# A helical minibinder against general stress protein 26

The starting design was a 72-residue minibinder that lay with its first helix against general stress protein 26 from Lachnospiraceae. All structures and binding effects described here were computed, not measured, and may be mistaken.

Target sequence: MALTQEQIEDYLKSTKRILLSTVTEDNKPDIRILGAIATDGVKTYFSTQANARKVAQIEKNDNVAIYFEAPGQEFPNYVNVTVYGKAKKVGCEKGIEKAAALIKENLPKFELTEEKAIFVVEPEEIKIFNSSAELAQDKVQIVKYN

Starting design: QSAEEAAAEVVDFIDDFADLGSNDDVAKLVAAIMRKSGKEKEVVELLRERLALNKEAQEILDIVETKYGVGN

Predicted starting complex, target first:
């Protein structure tokens, strides 16, 4: 069977690290692993140094992709998720505090400092691969937002 | 490679990997980046300023200088 919304959200929350892809100034993909992350529903939060090159890239082109792959999975019980969306800097104090608390739950050593920024990615599209789905058509799900 | 470009590379690297490994593991890789630049002293100085409020990054730089002998 296809994964429910709740199952998708639970899978995202179970993932400790993500791959974040950004677009460089010369329109090339760039990618890195991030650990200072958390999810709330299908939204992904991440924290990064405000002066990191990925921040400058997002400021010029806010299109990103996020790849989720939980550790310890073995075929035929394997899931991965790709999120396509736009990264937006979290600007309000309450939003920053909520996101920082979620990140600290996931990464206890995390500390929010003046040098760091927090971003949120709201999905435009989510692609799910679920190898254990019974029907072939359910092994790949595409969920569109907006 | 300029010292500015090498420093930017290290900021990104620390930001990406400090959460994932030990400070010693990260420092070893940072030292390699700095040595490749050929401008170790200047790069360390830039990083002390750019990451001044990042306690973990400053600890990583201490290891880079003391254990791996870079930037002295």
């Amino acid at each position: 069977m296809a994964l429910t919304q709740e199952q998708i959200e639970d899978y995202l929350k179970s993932t400790k690290r993500i791959l974040l892809s950004t677009v460089t100034e010369d329109n090339k993909p760039d990618i890195r692993i991030l650990g200072a992350i958390a999810t709330d529903g299908v939204k992904t939060y991440f924290s990064t140094q405000a002066n990191a090159r990925k921040v400058a890239q997002i400021e010029k082109n806010d299109n990103v992709a996020i790849y989720f792959e939980a550790p310890g999975q073995e075929f035929p019980n394997y899931v991965n998720v790709t999120v396509y969306g736009k990264a937006k800097k979290v600007g309000c104090e309450k939003g920053i505090e909520k996101a920082a608390a979620l990140i600290k739950e996931n990464l206890p050593k995390f500390e929010l400092t003046e040098e760091k920024a927090i971003f949120v990615v709201e999905p435009e599209e989510i692609k799910i691969f679920n190898s254990s789905a019974e029907l072939a058509q359910d092994k790949v799900q595409i969920v569109k937002y907006n | 490679q300029s010292a500015e470009e090498a420093a930017a590379e290290v900021v990104d690297f620390i930001d990406d990997f400090a959460d994932l490994g030990s400070n010693d593991d990260v420092a070893k890789l940072v030292a390699a980046i700095m040595r490749k630049s050929g401008k170790e002293k200047e790069v360390v100085e830039l990083l002390r300023e750019r990451l001044a409020l990042n306690k973990e990054a400053q600890e990583i730089l201490d290891i880079v200088e003391t254990k791996y002998g870079v930037g002295n």

Helix 1 presented D12, D15 and D16 to the target's basic pair R53 and K54, while its F17 and L20 rested against target I33. The end of helix 3, the following loop and the start of helix 4 reached target Q49, N51, K109 and E115. Each step mutated the parent sequence, meaning the best design up to that point.

## The aspartates of helix 1

The first step combined D15Y and L51N. D15 had hydrogen-bonded to target T48 and the Q49 backbone and formed a salt bridge with K54, while binder L51 lay against Q49. With both mutations in place, the target was predicted to be engaged less well than by the parent sequence, which was kept. No reliable bound arrangement emerged. A bulky, neutral tyrosine probably suited the aspartate's polar site poorly, though L51N may have contributed.

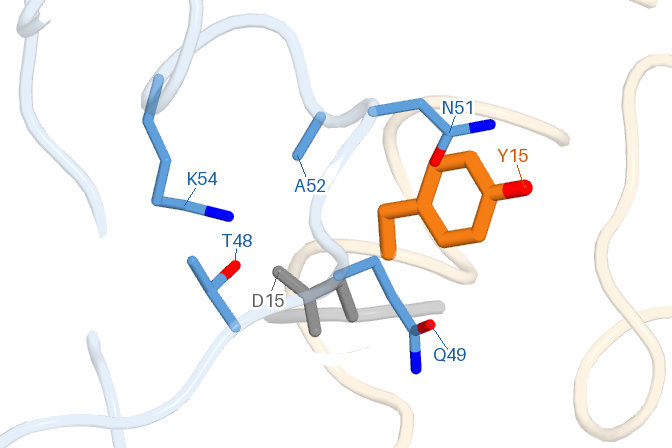
D15Y beside target T48, Q49 and K54, with the old side chain gray, the new one orange and target residues blue. Only one of the repeated predictions is pictured each time, with dashes for its possible hydrogen bonds; the text goes by what most predictions agree on, which may be fewer bonds.

The next step paired D15S, at the same site, with D19V, where the aspartate had touched target L107. These mutations weakened modelled binding and were dropped. The binder's placement became uncertain. Serine can form hydrogen bonds but no salt bridge, a plausible cost that could not be separated from the valine's effect.

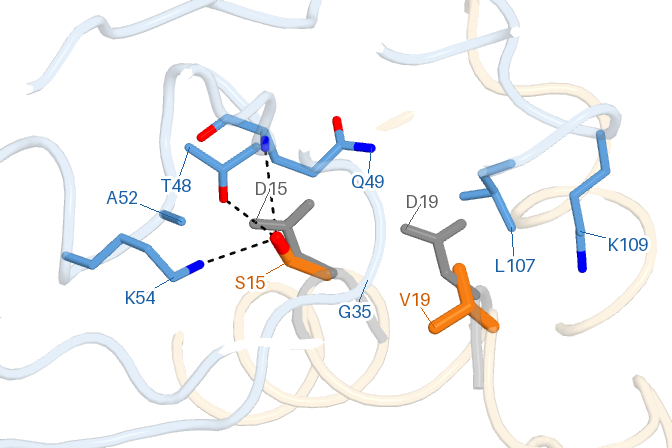
D15S and D19V near target T48, Q49, K54 and L107.

## The helix 3 turn and its neighbours

L51F and L53S replaced leucines that had leaned on target Q49 and E115, respectively, the latter with a backbone hydrogen bond as well. The pair was likely a setback, by the prediction, and was not retained. The complex could not be modelled with confidence; crowding by the ring or lost packing at the serine may have been responsible.

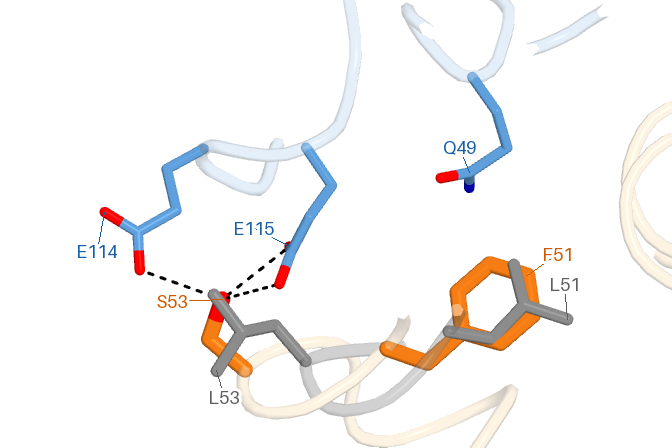
L51F and L53S with target Q49, E114 and E115.

A8Y enlarged an alanine lying against target R53, and E56R reversed a charge that had paired with target K109. So mutated, the binder was expected to engage the target less well, and the parent sequence stood. No dependable geometry was obtained. Repulsion between arginine and lysine was one possible cause, and the tyrosine's bulk another.

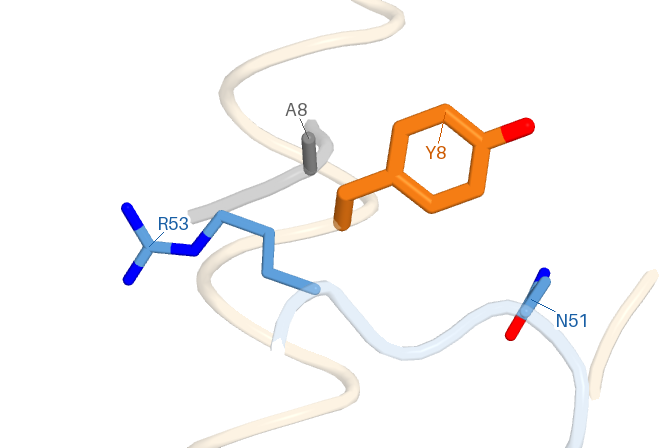
A8Y beside target N51 and R53.

L53T alone changed the loop leucine that had contacted target E115. This mutation weakened predicted binding and was set aside. The binder found no clear position. Threonine is shorter, more polar and branched next to the backbone, so it may have spoiled the loop's packing or shape.

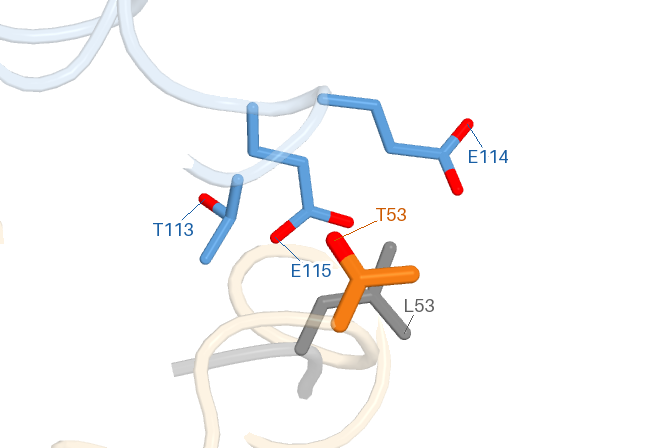
L53T near target T113, E114 and E115.

## The end of helix 1 and the following loop

D19A trimmed the side chain beside target L107, while L51Y enlarged the one against target Q49. The computed result was a setback, and the parent sequence was unchanged. There were no trustworthy contacts to explain it, although an aromatic residue at binder position 51 had again accompanied a loss.

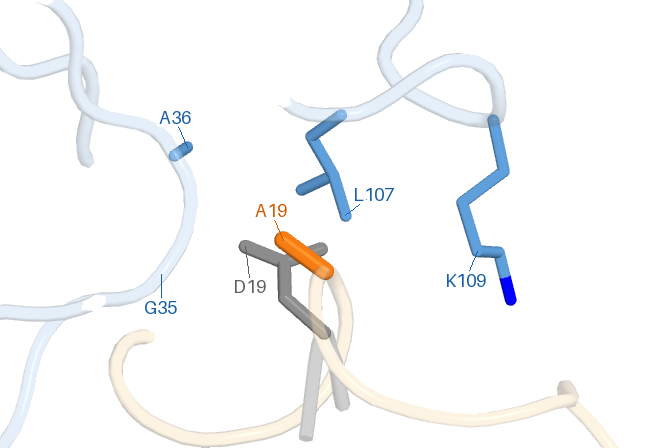
D19A among target G35, A36, L107 and K109.

D19P altered the same neighbour of target L107, and E56Q neutralized the partner of target K109. With these in place, predicted engagement was far better, and the variant became the parent sequence. P19 nestled against target G35 as well as L107, binder V11 gained contact with target N51, and Q56 only grazed K109. Proline's rigid, nonpolar ring may have fitted this uncharged patch and steadied the helix end, but neither mutation was tested alone.

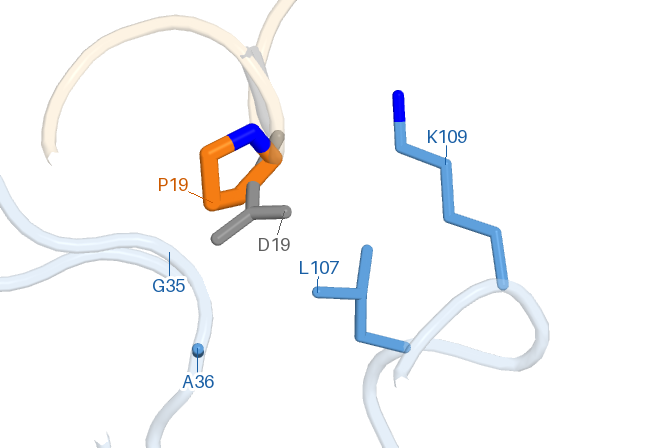
D19P with target G35, A36, L107 and K109.

G21F replaced a loop glycine that had made a backbone hydrogen bond with target K109. The mutation left modelled binding about as it was and was not carried forward. F21 merely brushed K109, suggesting that the ring found little surface to cover.

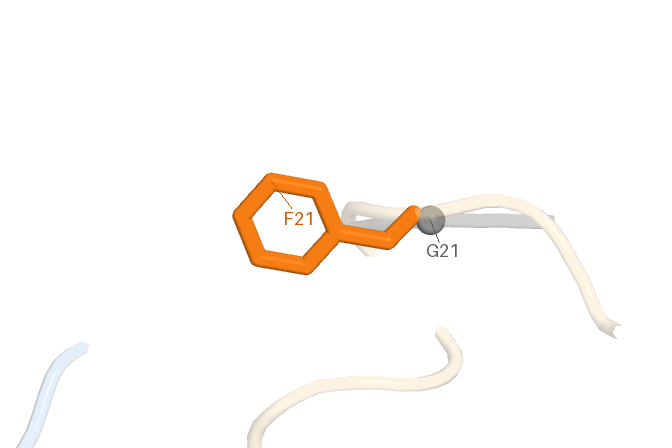
G21F, with no target residue close enough to be drawn.

G21Y changed that glycine again, together with E9D, whose glutamate had scarcely reached target R53. The pair was a predicted improvement and entered the parent sequence. D9 formed a salt bridge with R53, and Y21 lightly touched target R17 and K109. Binder L20 and L53 gained contacts with target G35 and T113, respectively. The shorter acid may have placed its charge better, though the tyrosine could also have helped seat the binder.

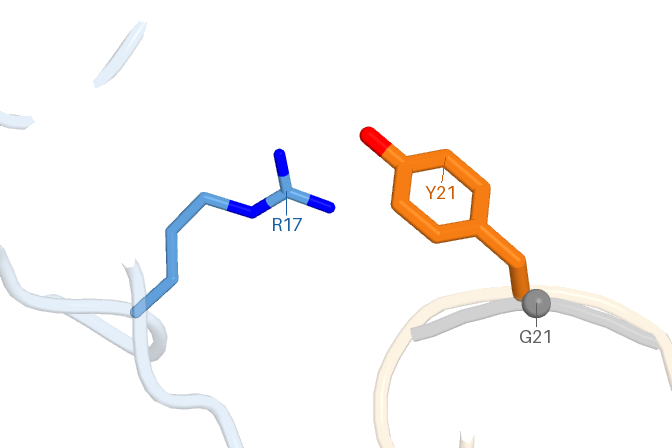
G21Y near target R17.

## Facing target Q49, N51 and R53

V11T and L51H put polar groups where nonpolar side chains had met target N51 and Q49. In the model, the target was engaged far less well, and both were discarded. H51 hydrogen-bonded to Q49, but T11 hardly reached N51. Binder R50 lost its backbone hydrogen bond with N51, and binder L53 left target T113. The new bond apparently did not repay the lost contacts and the cost of drawing polar groups out of water.

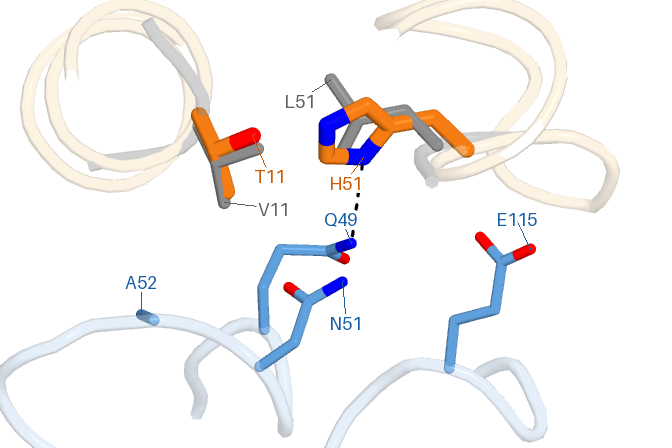
L51H and V11T with target Q49, N51, A52 and E115.

D12A, E49A and R50N came together. D12 had held target R53 through a salt bridge, packing and a hydrogen bond to its backbone; E49 had skimmed target E115; and R50 had shared a backbone hydrogen bond with target N51. The mutations greatly weakened predicted binding and were rejected. No credible docking remained. Losing the D12 carboxylate seemed the likeliest cause, but this step did not isolate it.

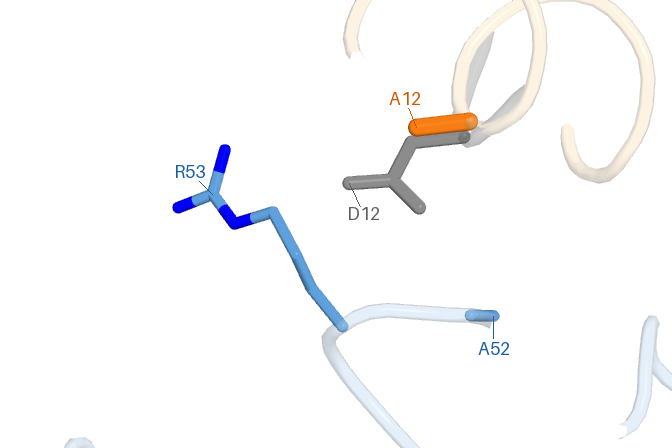
D12A beside target A52 and R53.

## Around target R17 and G35

Y21W exchanged the tyrosine at the fringe of target R17 and K109 for a larger ring. It was computed to be a setback, so Y21 stayed. W21 regained the backbone hydrogen bond with K109, but binder L20 lost target G35, and binder L53 lost target T113 and E114. The indole may have shifted how the whole binder sat.

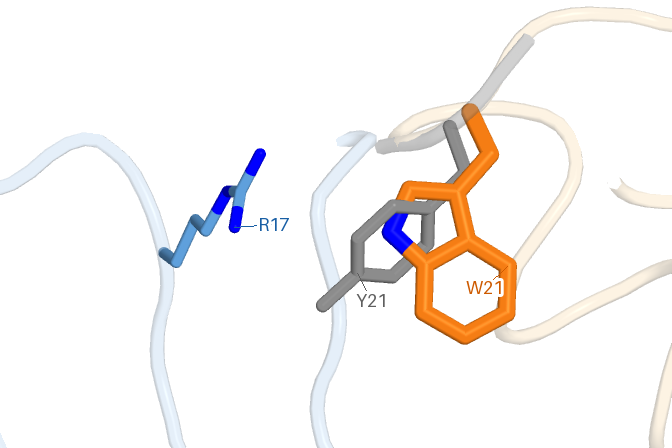
Y21W near target R17.

A8W and P19Q replaced the alanine against target R53 and the proline against target G35 and L107. With both present, expected engagement fell far below that of the parent sequence, which was retained. W8 still lay on R53, and Q19 hydrogen-bonded to the backbone of target G35, A36 and S47. However, binder L20, A52 and L53 lost contacts with target G35, E115 and T113, respectively. Proline's shape may have mattered more than added hydrogen bonds, or the tryptophan may have been too bulky.

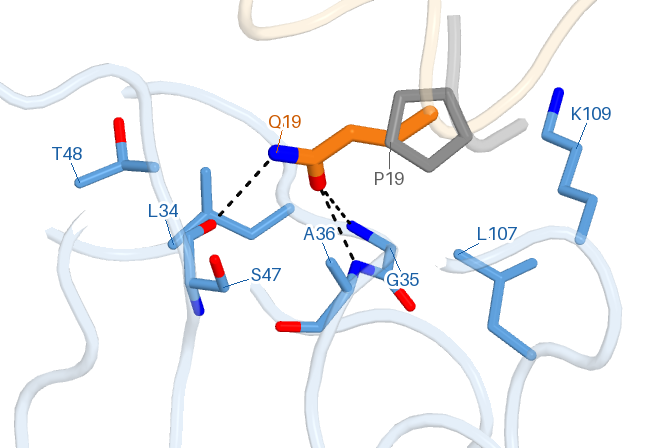
P19Q among target G35, A36, S47 and L107.

A8G removed the methyl group touching target R53, and L20R replaced a leucine lodged against target R17, I33 and G35. The pair sharply weakened computed binding and was dropped. The binder could not be placed reliably. Glycine tends to destabilize helices, and arginine would have brought positive charge to a partly nonpolar site beside R17; either could have hurt.

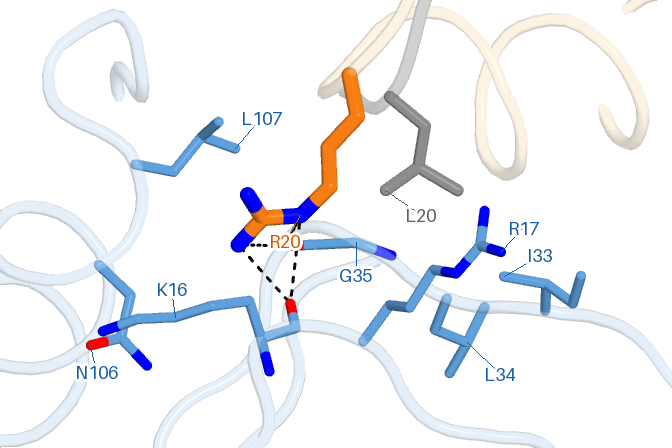
L20R near target K16, R17, I33 and G35.

## Beside target N51 and K109

A8Q alone lengthened the side chain next to target R53. The prediction made it a likely improvement, and it joined the parent sequence. Q8 kept that contact and hydrogen-bonded to the backbone of target N51, although binder P19 and L53 slipped from target L107 and T113. Glutamine's flexible stem probably let it lie along the arginine while its amide reached the backbone.

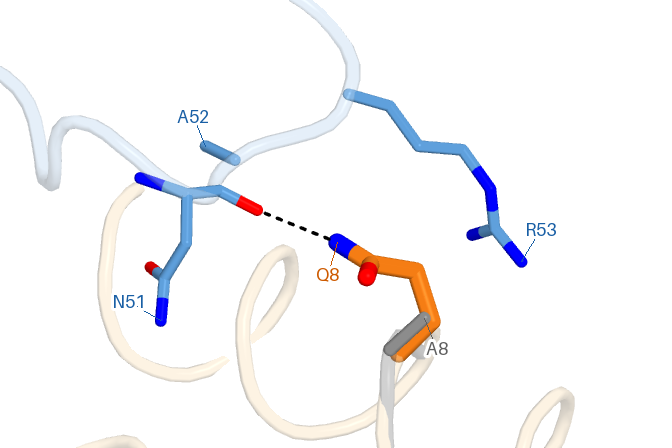
A8Q with target N51, A52 and R53.

L29A and L47A shortened leucines in helices 2 and 3 that had no persistent target contact, while Q56E restored the acid where glutamine had only grazed target K109. Together they strengthened predicted binding and were kept. E56 re-formed its salt bridge with K109, and neither alanine made steady contact. Charge pairing was a plausible reason, but the alanines could also have adjusted how the helices fitted together.

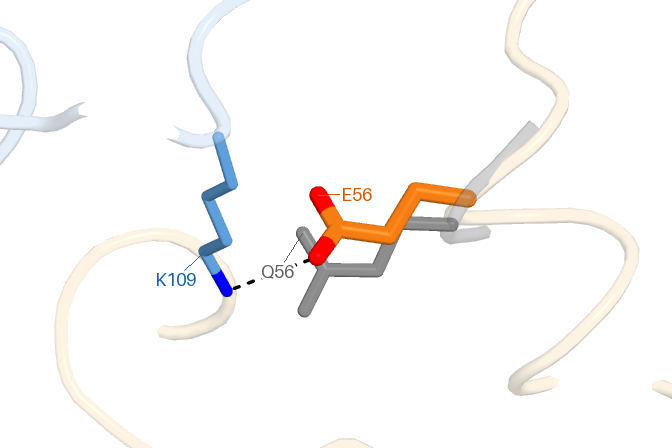
Q56E beside target K109.

## The interface as a whole

That variant was the best overall, with predicted binding far better than at the start. It carried A8Q, E9D, D19P, G21Y, L29A and L47A, with position 56 back at glutamate.

Final design: QSAEEAAQDVVDFIDDFAPLYSNDDVAKAVAAIMRKSGKEKEVVELARERLALNKEAQEILDIVETKYGVGN

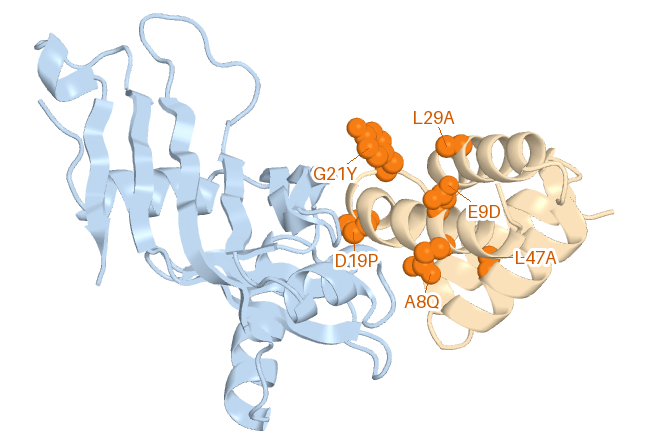
The final complex, with the target pale blue, the binder pale orange and side chains that differ from the start as orange spheres.

The predictions favored an acidic face on helix 1, with D9 and D12 meeting target R53, and D15 and D16 meeting target K54. Nearby, a glutamine at binder position 8 reached the target backbone. At the helix end, the favored designs set nonpolar F17, P19 and L20 against the target stretch from I33 to A36, followed by tyrosine in preference to tryptophan at 21. They also kept R50 beside target N51, L51 and N54 on target Q49, and leucine at 53 against target E115. Glutamate at 56 suited target K109, although a large gain had occurred without it.

The predictions disfavored variants that removed the acids at binder positions 12 or 15, put positive charge at 20 or 56, placed an aromatic ring or glycine at 8, or replaced the leucines at 51 or 53. Of these, only the warning at 53 rested on a single mutation. Extra hydrogen bonds were no guarantee of a gain, since two variants that formed them lost contacts elsewhere and were predicted to bind far worse.